# A nanobody against a carboxypeptidase-like regulatory domain

The target is a carboxypeptidase-like regulatory domain-containing protein from Nocardiopsaceae, possibly just one domain of it. Its site combines valine-rich strands with an acidic loop.

Target sequence: MTAITGTVYDSSGQPVEGVNIQWSSNEDPPVSSHERGSRTIDDGSYRLVLHRGSWDVHGTKDGTGTEVETVVLGADDAVVDLHFP

Starting nanobody: QVQLVESGGGSVQAGGSLRLSCVASGDTDSIKALGWFRQAPGKEREGVAALLRYDDYTYYADSVKGRFTVSLDNAKNTVYLQMNSLKPEDTALYYCAADLGDAFRLGARAGDYYWGQGTQVTVSA

This is the structural model for those sequences.
């Protein structure tokens, strides 16, 4: 299990609190996750703990979404920042 | 520090093949992840393939899966991208990237990795 951490930014480059983090497995067959949920805190940061492998990650808030970031997790934690258009 | 130099780009007709090379030098023993990105004119740079050196794990973007193969020759410190069944939409400047962490983001930005200067691939209809 390794972690994804990062910050969500709005279109002006400011951190955004309260963003719901969404994730899905890119493996075939898809890998299940026990992670129950992740949401950005007051500094705009979030954390997910996932199995090794490939994941798509994005954030949603107020009916809008960030771009989808693909990350390959090995033994080291990854930093994945997300941006609203 | 790490330096990367790509080669093997060129022009081919659709359906053709090319093999890109990326030679790493400097602190190459610290590299844990390698990958290939591409950027077409007017588009954002996108990751197309990644390799986690010590996990024996490879990743391919859906647009290239089944056509491209990434591999590493540790003795030569060289990562390759074998590109088969090339399509006009594969036309782009291709970049090699390396990271010291055992993870790889496909939406990387210019400061995220050690980068090569790029090699041009042009696929004509």
């Amino acid at each position: 299990m390794t972690a994804i951490t990062g910050t969500v930014y709005d279109s002006s480059g400011q951190p955004v609190e309260g963003v719901n983090i969404q994730w899905s497995s890119n493996e075939d067959p898809p890998v299940s996750s026990h992670e129950r949920g992740s949401r950005t805190i007051d500094d705009g940061s979030y954390r997910l703990v996932l199995h090794r492998g490939s994941w798509d990650v994005h954030g949603t808030k107020d009916g809008t979404g960030t771009e989808v970031e693909t990350v390959v997790l090995g033994a080291d934690d990854a930093v994945v920042d997300l941006h609203f258009p | 520090q790490v330096q990367l130099v790509e080669s093997g780009g060129g022009s081919v007709q659709a359906g053709g093949s090319l093999r890109l090379s990326c030679v790493a030098s400097g602190d190459t023993d610290s590299i844990k992840a390698l990958g290939w990105f591409r950027q077409a004119p007017g588009k954002e740079r996108e990751g197309v393939a990644a390799l986690l050196r010590y996990d024996d794990y490879t990743y391919y973007a859906d647009s290239v899966k089944g056509r491209f193969t990434v591999s590493l020759d540790n003795a030569k410190n060289t990562v390759y991208l074998q590109m088969n069944s090339l399509k006009p939409e594969d036309t782009a400047l291709y970049y090699c990237a390396a990271d010291l962490g055992d993870a790889f983001r496909l939406g990387a930005r210019a400061g995220d990795y050690y980068w090569g200067q790029g090699t041009q691939v042009t696929v004509s209809a």

Residues are numbered sequentially along each chain, not by an antibody scheme. All structures and outcomes here are computational estimates, and none has been measured.

The nanobody's CDR3 runs alongside the target strand bearing Thr70 to Val72 and reaches the Gly74–Ala75–Asp76 loop. CDR2 covers target Val72, while Lys32 in CDR1 forms a salt bridge with target Asp76. Each variant is compared with the parent sequence, the best design so far.

## CDR3 along the strand and loop

The variant p.Leu100Val + p.Leu106Glu ranks far lower than the parent sequence and cannot be placed reliably on the target. In the parent, Leu100 only grazes target Asp76, whereas Leu106 rests on target Thr70 and hydrogen-bonds with it backbone to backbone. A charge there may be costly, but the edits are not separated.

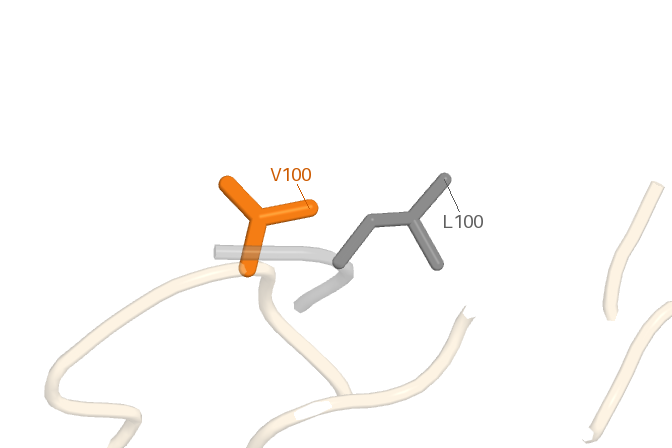
The p.Leu100Val edit overlaid on the parent pose, with no target residue near enough to draw; close-ups show old side chains gray, new ones orange and target residues blue. Throughout, dashed lines are the polar contacts of just the one model drawn; some don't hold up in repeat predictions, and the text doesn't count them.

On its own, p.Asp102Ser is predicted to weaken binding. Asp102 nestles against the target loop, hydrogen-bonding to Gly74, Ala75 and Asp76. Serine adds bonds to Asp76 but loses Ala75, which may leave the loop less well held in this parent.

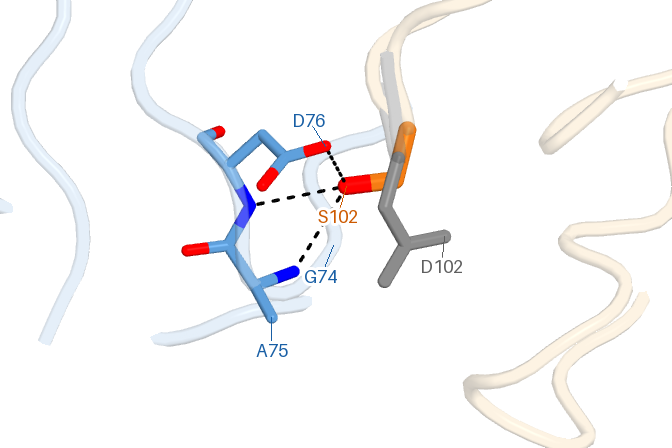
The p.Asp102Ser edit beside target Gly74, Ala75 and Asp76.

With p.Asp102Gln, the design ranks far worse. No dependable pose emerges, so the new contacts are unknown. Glutamine may be too long for a position where the two backbones meet so closely.

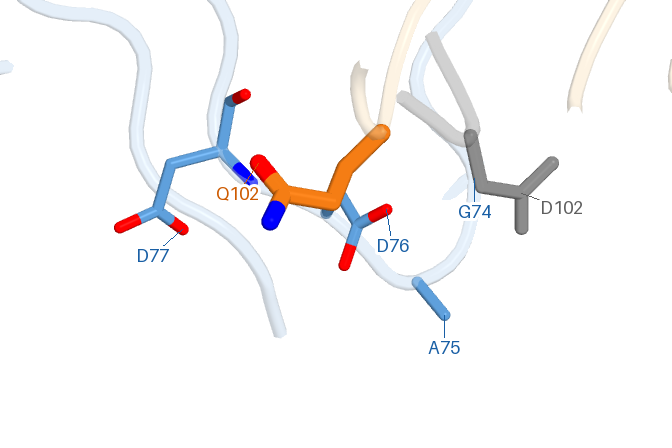
The p.Asp102Gln edit overlaid on the parent pose, near target Gly74 to Asp77.

## CDR2 and CDR3 around the acidic loop

The combination p.Asp55Glu + p.Gly101Lys + p.Ala110Ser is expected to enhance affinity and becomes the parent sequence. In CDR2, the longer Glu55 keeps aspartate's salt bridge to target Arg52, and also reaches Gly74 and the Ala75 backbone. Lys101 brings positive charge near target Asp76 and Asp77, though it only brushes them. Position 110 makes no lasting target contact before or after. Glutamate's reach is a plausible contributor, but the credit belongs to the set.

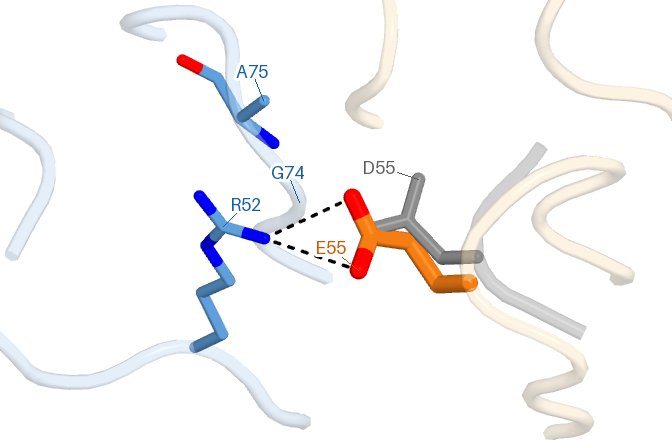
The p.Asp55Glu edit with target Arg52, Gly74 and Ala75.

Next, p.Asp102Ser + p.Arg105Pro ranks higher, and both edits are carried forward. Ser102 gives up some of aspartate's contacts, but here it keeps backbone bonds to target Gly74, Ala75 and Asp76. Pro105 lies against target Val71 and Val80 as arginine did, without the bond to the Val79 backbone, and binder Ala103 now meets target Ala78. Proline may stiffen CDR3 in a useful shape. Since serine alone ranked lower in the earlier parent, either proline outweighs it or its effect depends on context.

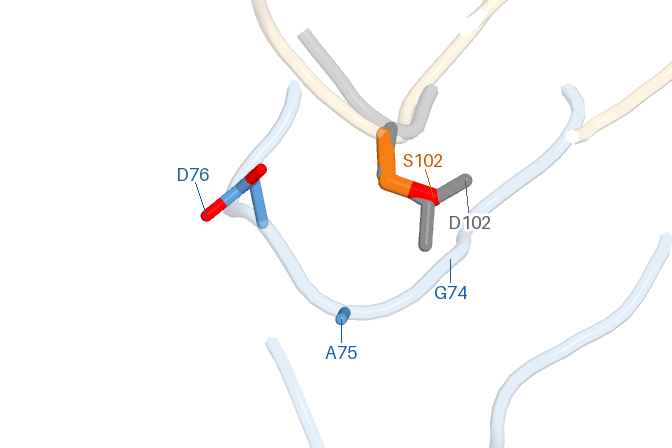
The p.Asp102Ser edit against target Gly74, Ala75 and Asp76.

The variant p.Lys32Arg + p.Tyr59Leu + p.Leu106Glu is far inferior by the score, and its placement is uncertain. Arginine could in principle preserve Lys32's salt bridge to target Asp76, but leucine removes the CDR2 ring that covers target Ser54, Thr70 and Val72. Glu106 appears again, and might be repelled by nearby target Glu69, although it is never tested alone.

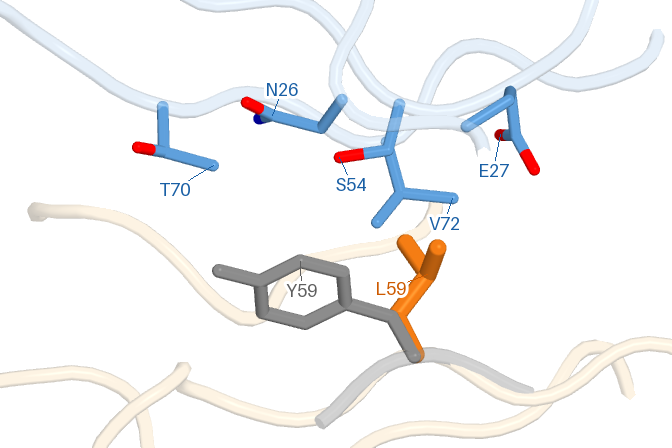
The p.Tyr59Leu edit overlaid on the parent pose, with target Asn26, Glu27, Ser54, Thr70 and Val72.

## CDR3 and the valine patch

The single edit p.Asp99Ser is predicted to strengthen binding and joins the parent sequence. Neither residue at this CDR3 position holds a target contact, so any explanation is indirect. Binder Leu106 gains contact with target Val71, hinting that the loop settles differently. Removing a negative charge may also suit this acidic target.

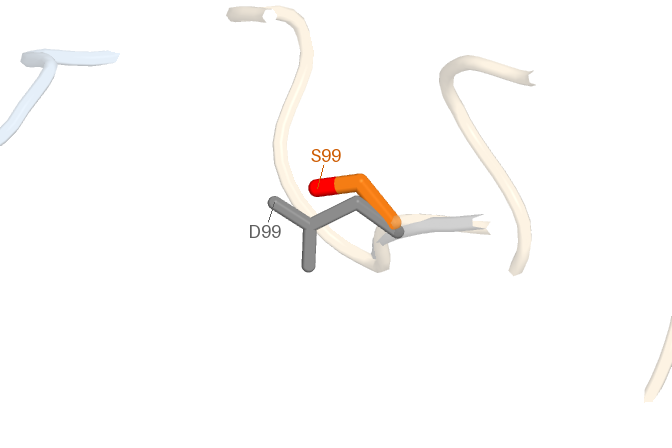
The p.Asp99Ser edit, with no target residue near enough to draw.

The p.Pro105Ala variant ranks lower. Proline's ring sits against target Val71 and Val80, which alanine only skims. Binder Leu106 also loses Val71, though Gly107 gains a backbone bond to target Glu69. Proline's nonpolar bulk, its rigidity or both seem to matter.

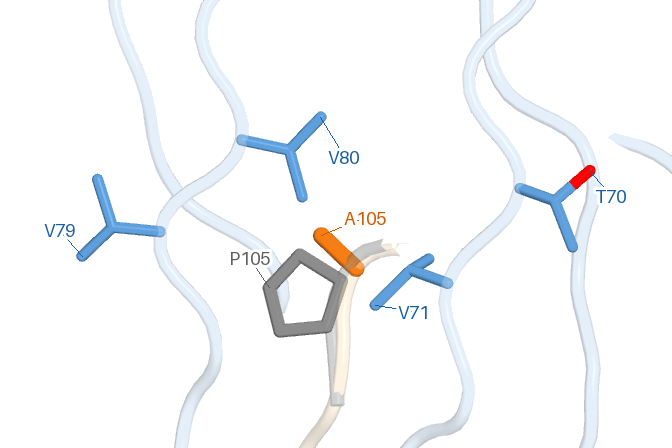
The p.Pro105Ala edit near target Thr70, Val71, Val79 and Val80.

Affinity is expected to fall with p.Ser102Asp + p.Phe104Ile + p.Pro105Arg. The restored Asp102 and Arg105 regain their bonds to the target's Ala75 and Val79 backbones. Ile104 keeps phenylalanine's backbone bond to target Val72 and adds side-chain contact. However, binder Glu55 loses Ala75, and proline's constraint is gone. Extra contacts at the edited positions do not guarantee a better design.

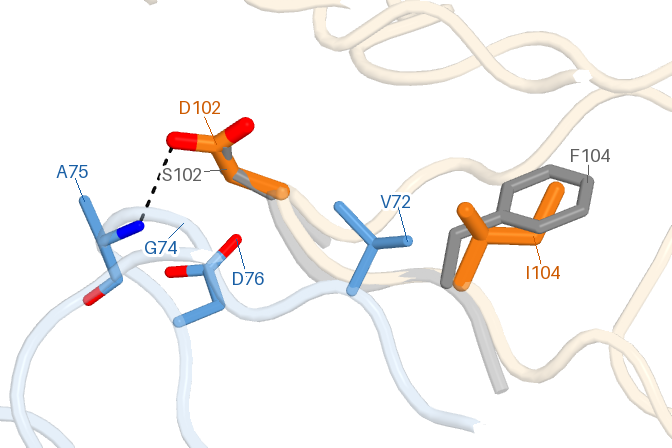
The p.Ser102Asp and p.Phe104Ile edits with target Val72, Gly74, Ala75 and Asp76.

For p.Ser102Tyr + p.Phe104Ser + p.Pro105Arg, the ranking is far worse, and no reliable complex is predicted. All three positions line the parent's interface. Tyrosine may crowd the target loop, as suspected for glutamine, while serine strips away a large nonpolar side chain beside target Val72.

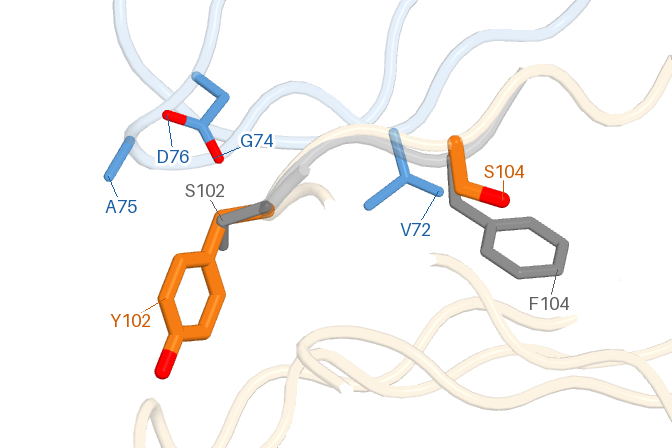
The p.Ser102Tyr and p.Phe104Ser edits overlaid on the parent pose, with target Val72, Gly74, Ala75 and Asp76.

## The CDR2 ring and the CDR3 contact stretch

A large drop in affinity is predicted for p.Tyr57Trp + p.Leu100Val + p.Pro105Thr. Tryptophan still touches target Glu27 and Gly53, but loses tyrosine's hydrogen bonds to Glu27 and Ser54 and its contact with Val72. Thr105 merely grazes the valines that proline covers, and Val100, like leucine, hardly reaches target Asp76. Both CDRs appear to loosen their hold on the valines.

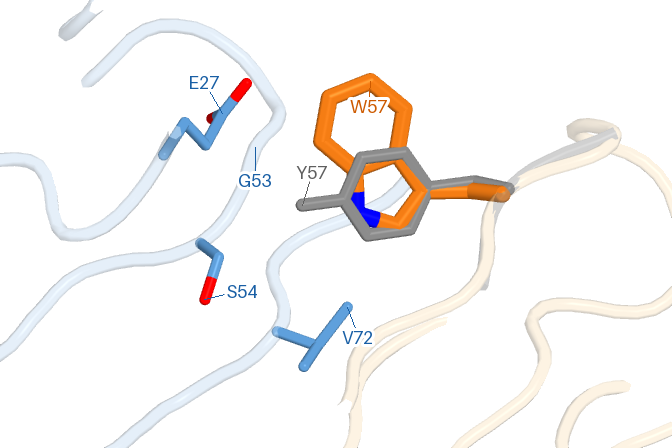
The p.Tyr57Trp edit with target Glu27, Gly53, Ser54 and Val72.

The pair p.Tyr57Phe + p.Ser102Asn is inferior by the score. Phenylalanine retains the ring contacts but cannot make tyrosine's hydrogen bonds. Asn102 keeps the backbone bonds and presses on more of the target loop, while binder Glu55 loses Gly74 and Ala75. This variant alone cannot show which edit is responsible.

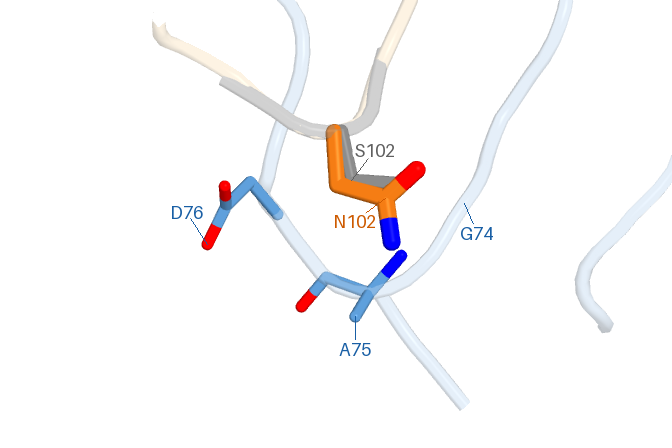
The p.Ser102Asn edit beside target Gly74, Ala75 and Asp76.

The variant p.Ser102Thr + p.Leu106Val ranks far lower. Both positions keep their backbone bonds, but the shorter Val106 no longer reaches target Val71. Binder Lys32 loses its salt bridge to target Asp76, and Pro105 loses target Val80. Side chains that branch next to the backbone may distort this closely fitted stretch.

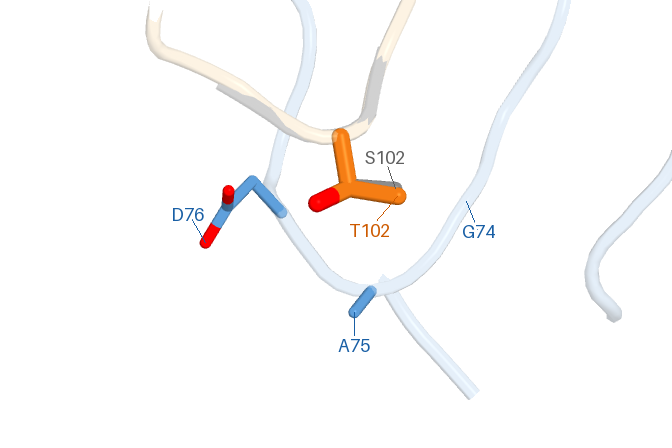
The p.Ser102Thr edit beside target Gly74, Ala75 and Asp76.

Binding is predicted to weaken with p.Phe104Leu + p.Leu106Met. The backbone bonds to target Val72 and Thr70 survive, and Met106 touches Val72 in place of Val71. These modest changes do not clearly explain the result.

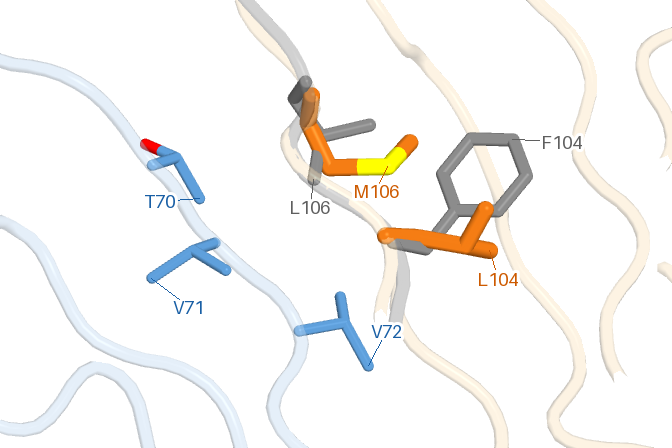
The p.Phe104Leu and p.Leu106Met edits with target Thr70, Val71 and Val72.

Likewise, p.Ser102Asn + p.Ala103Tyr + p.Pro105Trp ranks worse. Tyr103 extends beyond target Ala78 to Asp77 and the Val79 backbone. Trp105 reaches target Glu69 and Asp81 and keeps Val80, but leaves Val71. Asn102 loses a backbone bond to target Asp76, and binder Glu55 again loses Gly74 and Ala75. The added bulk seems to trade central contacts for peripheral ones.

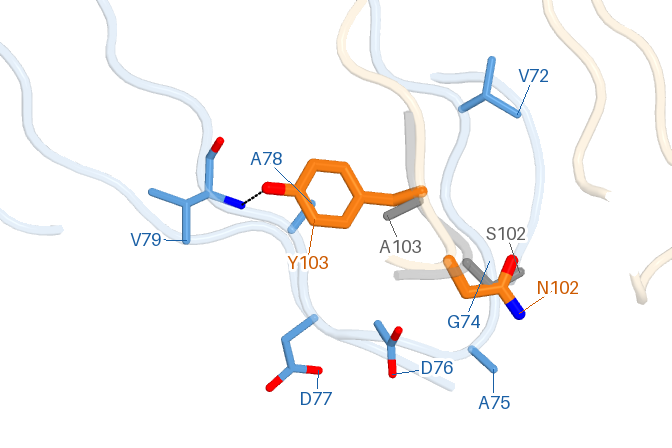
The p.Ser102Asn and p.Ala103Tyr edits with target Val72 and Gly74 to Val79.

## The polar rim

The variant p.Ser102Asp + p.Gly107Arg ranks about level with the parent sequence, which is retained. Where glycine scarcely touches the target, Arg107 forms salt bridges with Glu67 and Glu69 and a hydrogen bond to His83. Asp102 contacts more of the target loop, but binder Glu55 loses Ala75 and Lys101 loses Asp76. Gains and losses may cancel, or the new salt bridges may be worth little in competition with water.

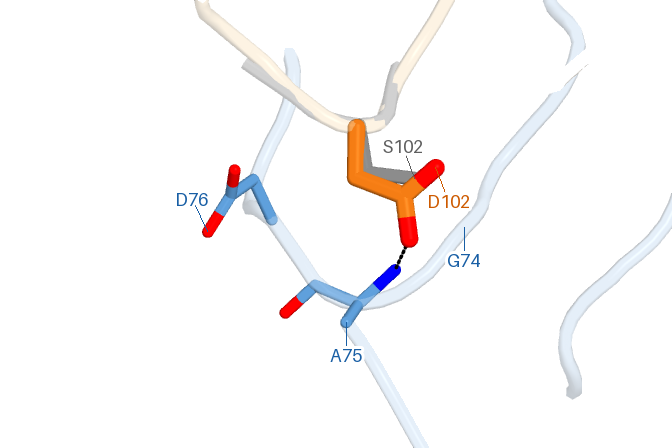
The p.Ser102Asp edit beside target Gly74, Ala75 and Asp76.

Alone, p.Tyr57Phe leaves predicted affinity essentially unchanged and is not adopted. The hydrogen bonds to target Glu27 and Ser54 vanish, yet the ring still covers Glu27, Gly53 and Val72. The hydroxyl therefore seems dispensable, which points to Asn102 as the likely liability in p.Tyr57Phe + p.Ser102Asn.

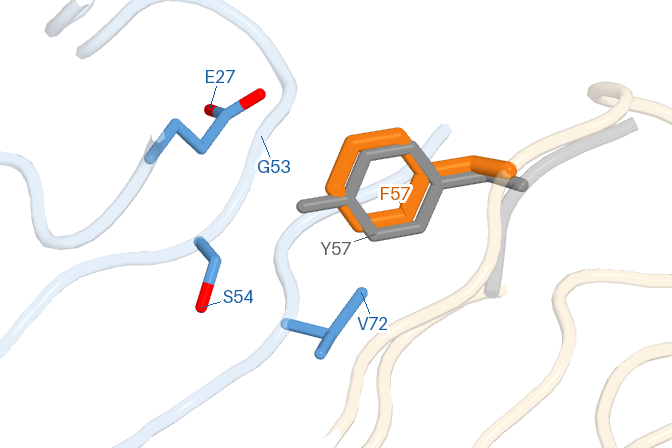
The p.Tyr57Phe edit with target Glu27, Gly53, Ser54 and Val72.

## What the target wants from a binder

The best design carries p.Asp55Glu + p.Asp99Ser + p.Gly101Lys + p.Asp102Ser + p.Arg105Pro + p.Ala110Ser. It ranks far higher than the starting nanobody, and its interface is predicted with confidence.

Final sequence: QVQLVESGGGSVQAGGSLRLSCVASGDTDSIKALGWFRQAPGKEREGVAALLRYEDYTYYADSVKGRFTVSLDNAKNTVYLQMNSLKPEDTALYYCAASLKSAFPLGARSGDYYWGQGTQVTVSA

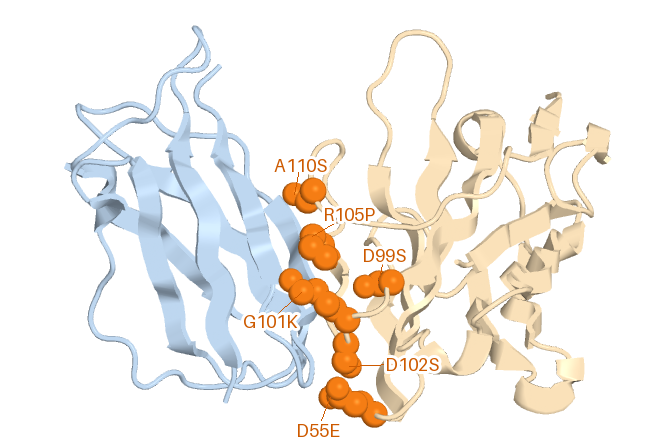
The final complex, with the target pale blue, the nanobody pale orange and side chains changed from the start as orange spheres.

The predictions favor a CDR3 whose backbone pairs with the target through binder positions 102, 104 and 106. Position 102 suits a small side chain, serine or aspartate depending on context. Pro105 and Leu106 supply nonpolar contact with target Val71, Val80 and Thr70, and no variant replacing Phe104 matches its parent. Behind the interface, serine is preferred to aspartate at 99.

Outside CDR3, the favored design has Glu55 bridging target Arg52 and Ala75, Lys32 paired with target Asp76, and rings at 57 and 59 over target Val72. Tyrosine and phenylalanine serve about equally at 57.

The predictions argue against glutamine at 102 and alanine at 105. On the weaker evidence of combined edits, they also disfavor asparagine, threonine or tyrosine at 102, glutamate or valine at 106, and tryptophan at 57 or 105.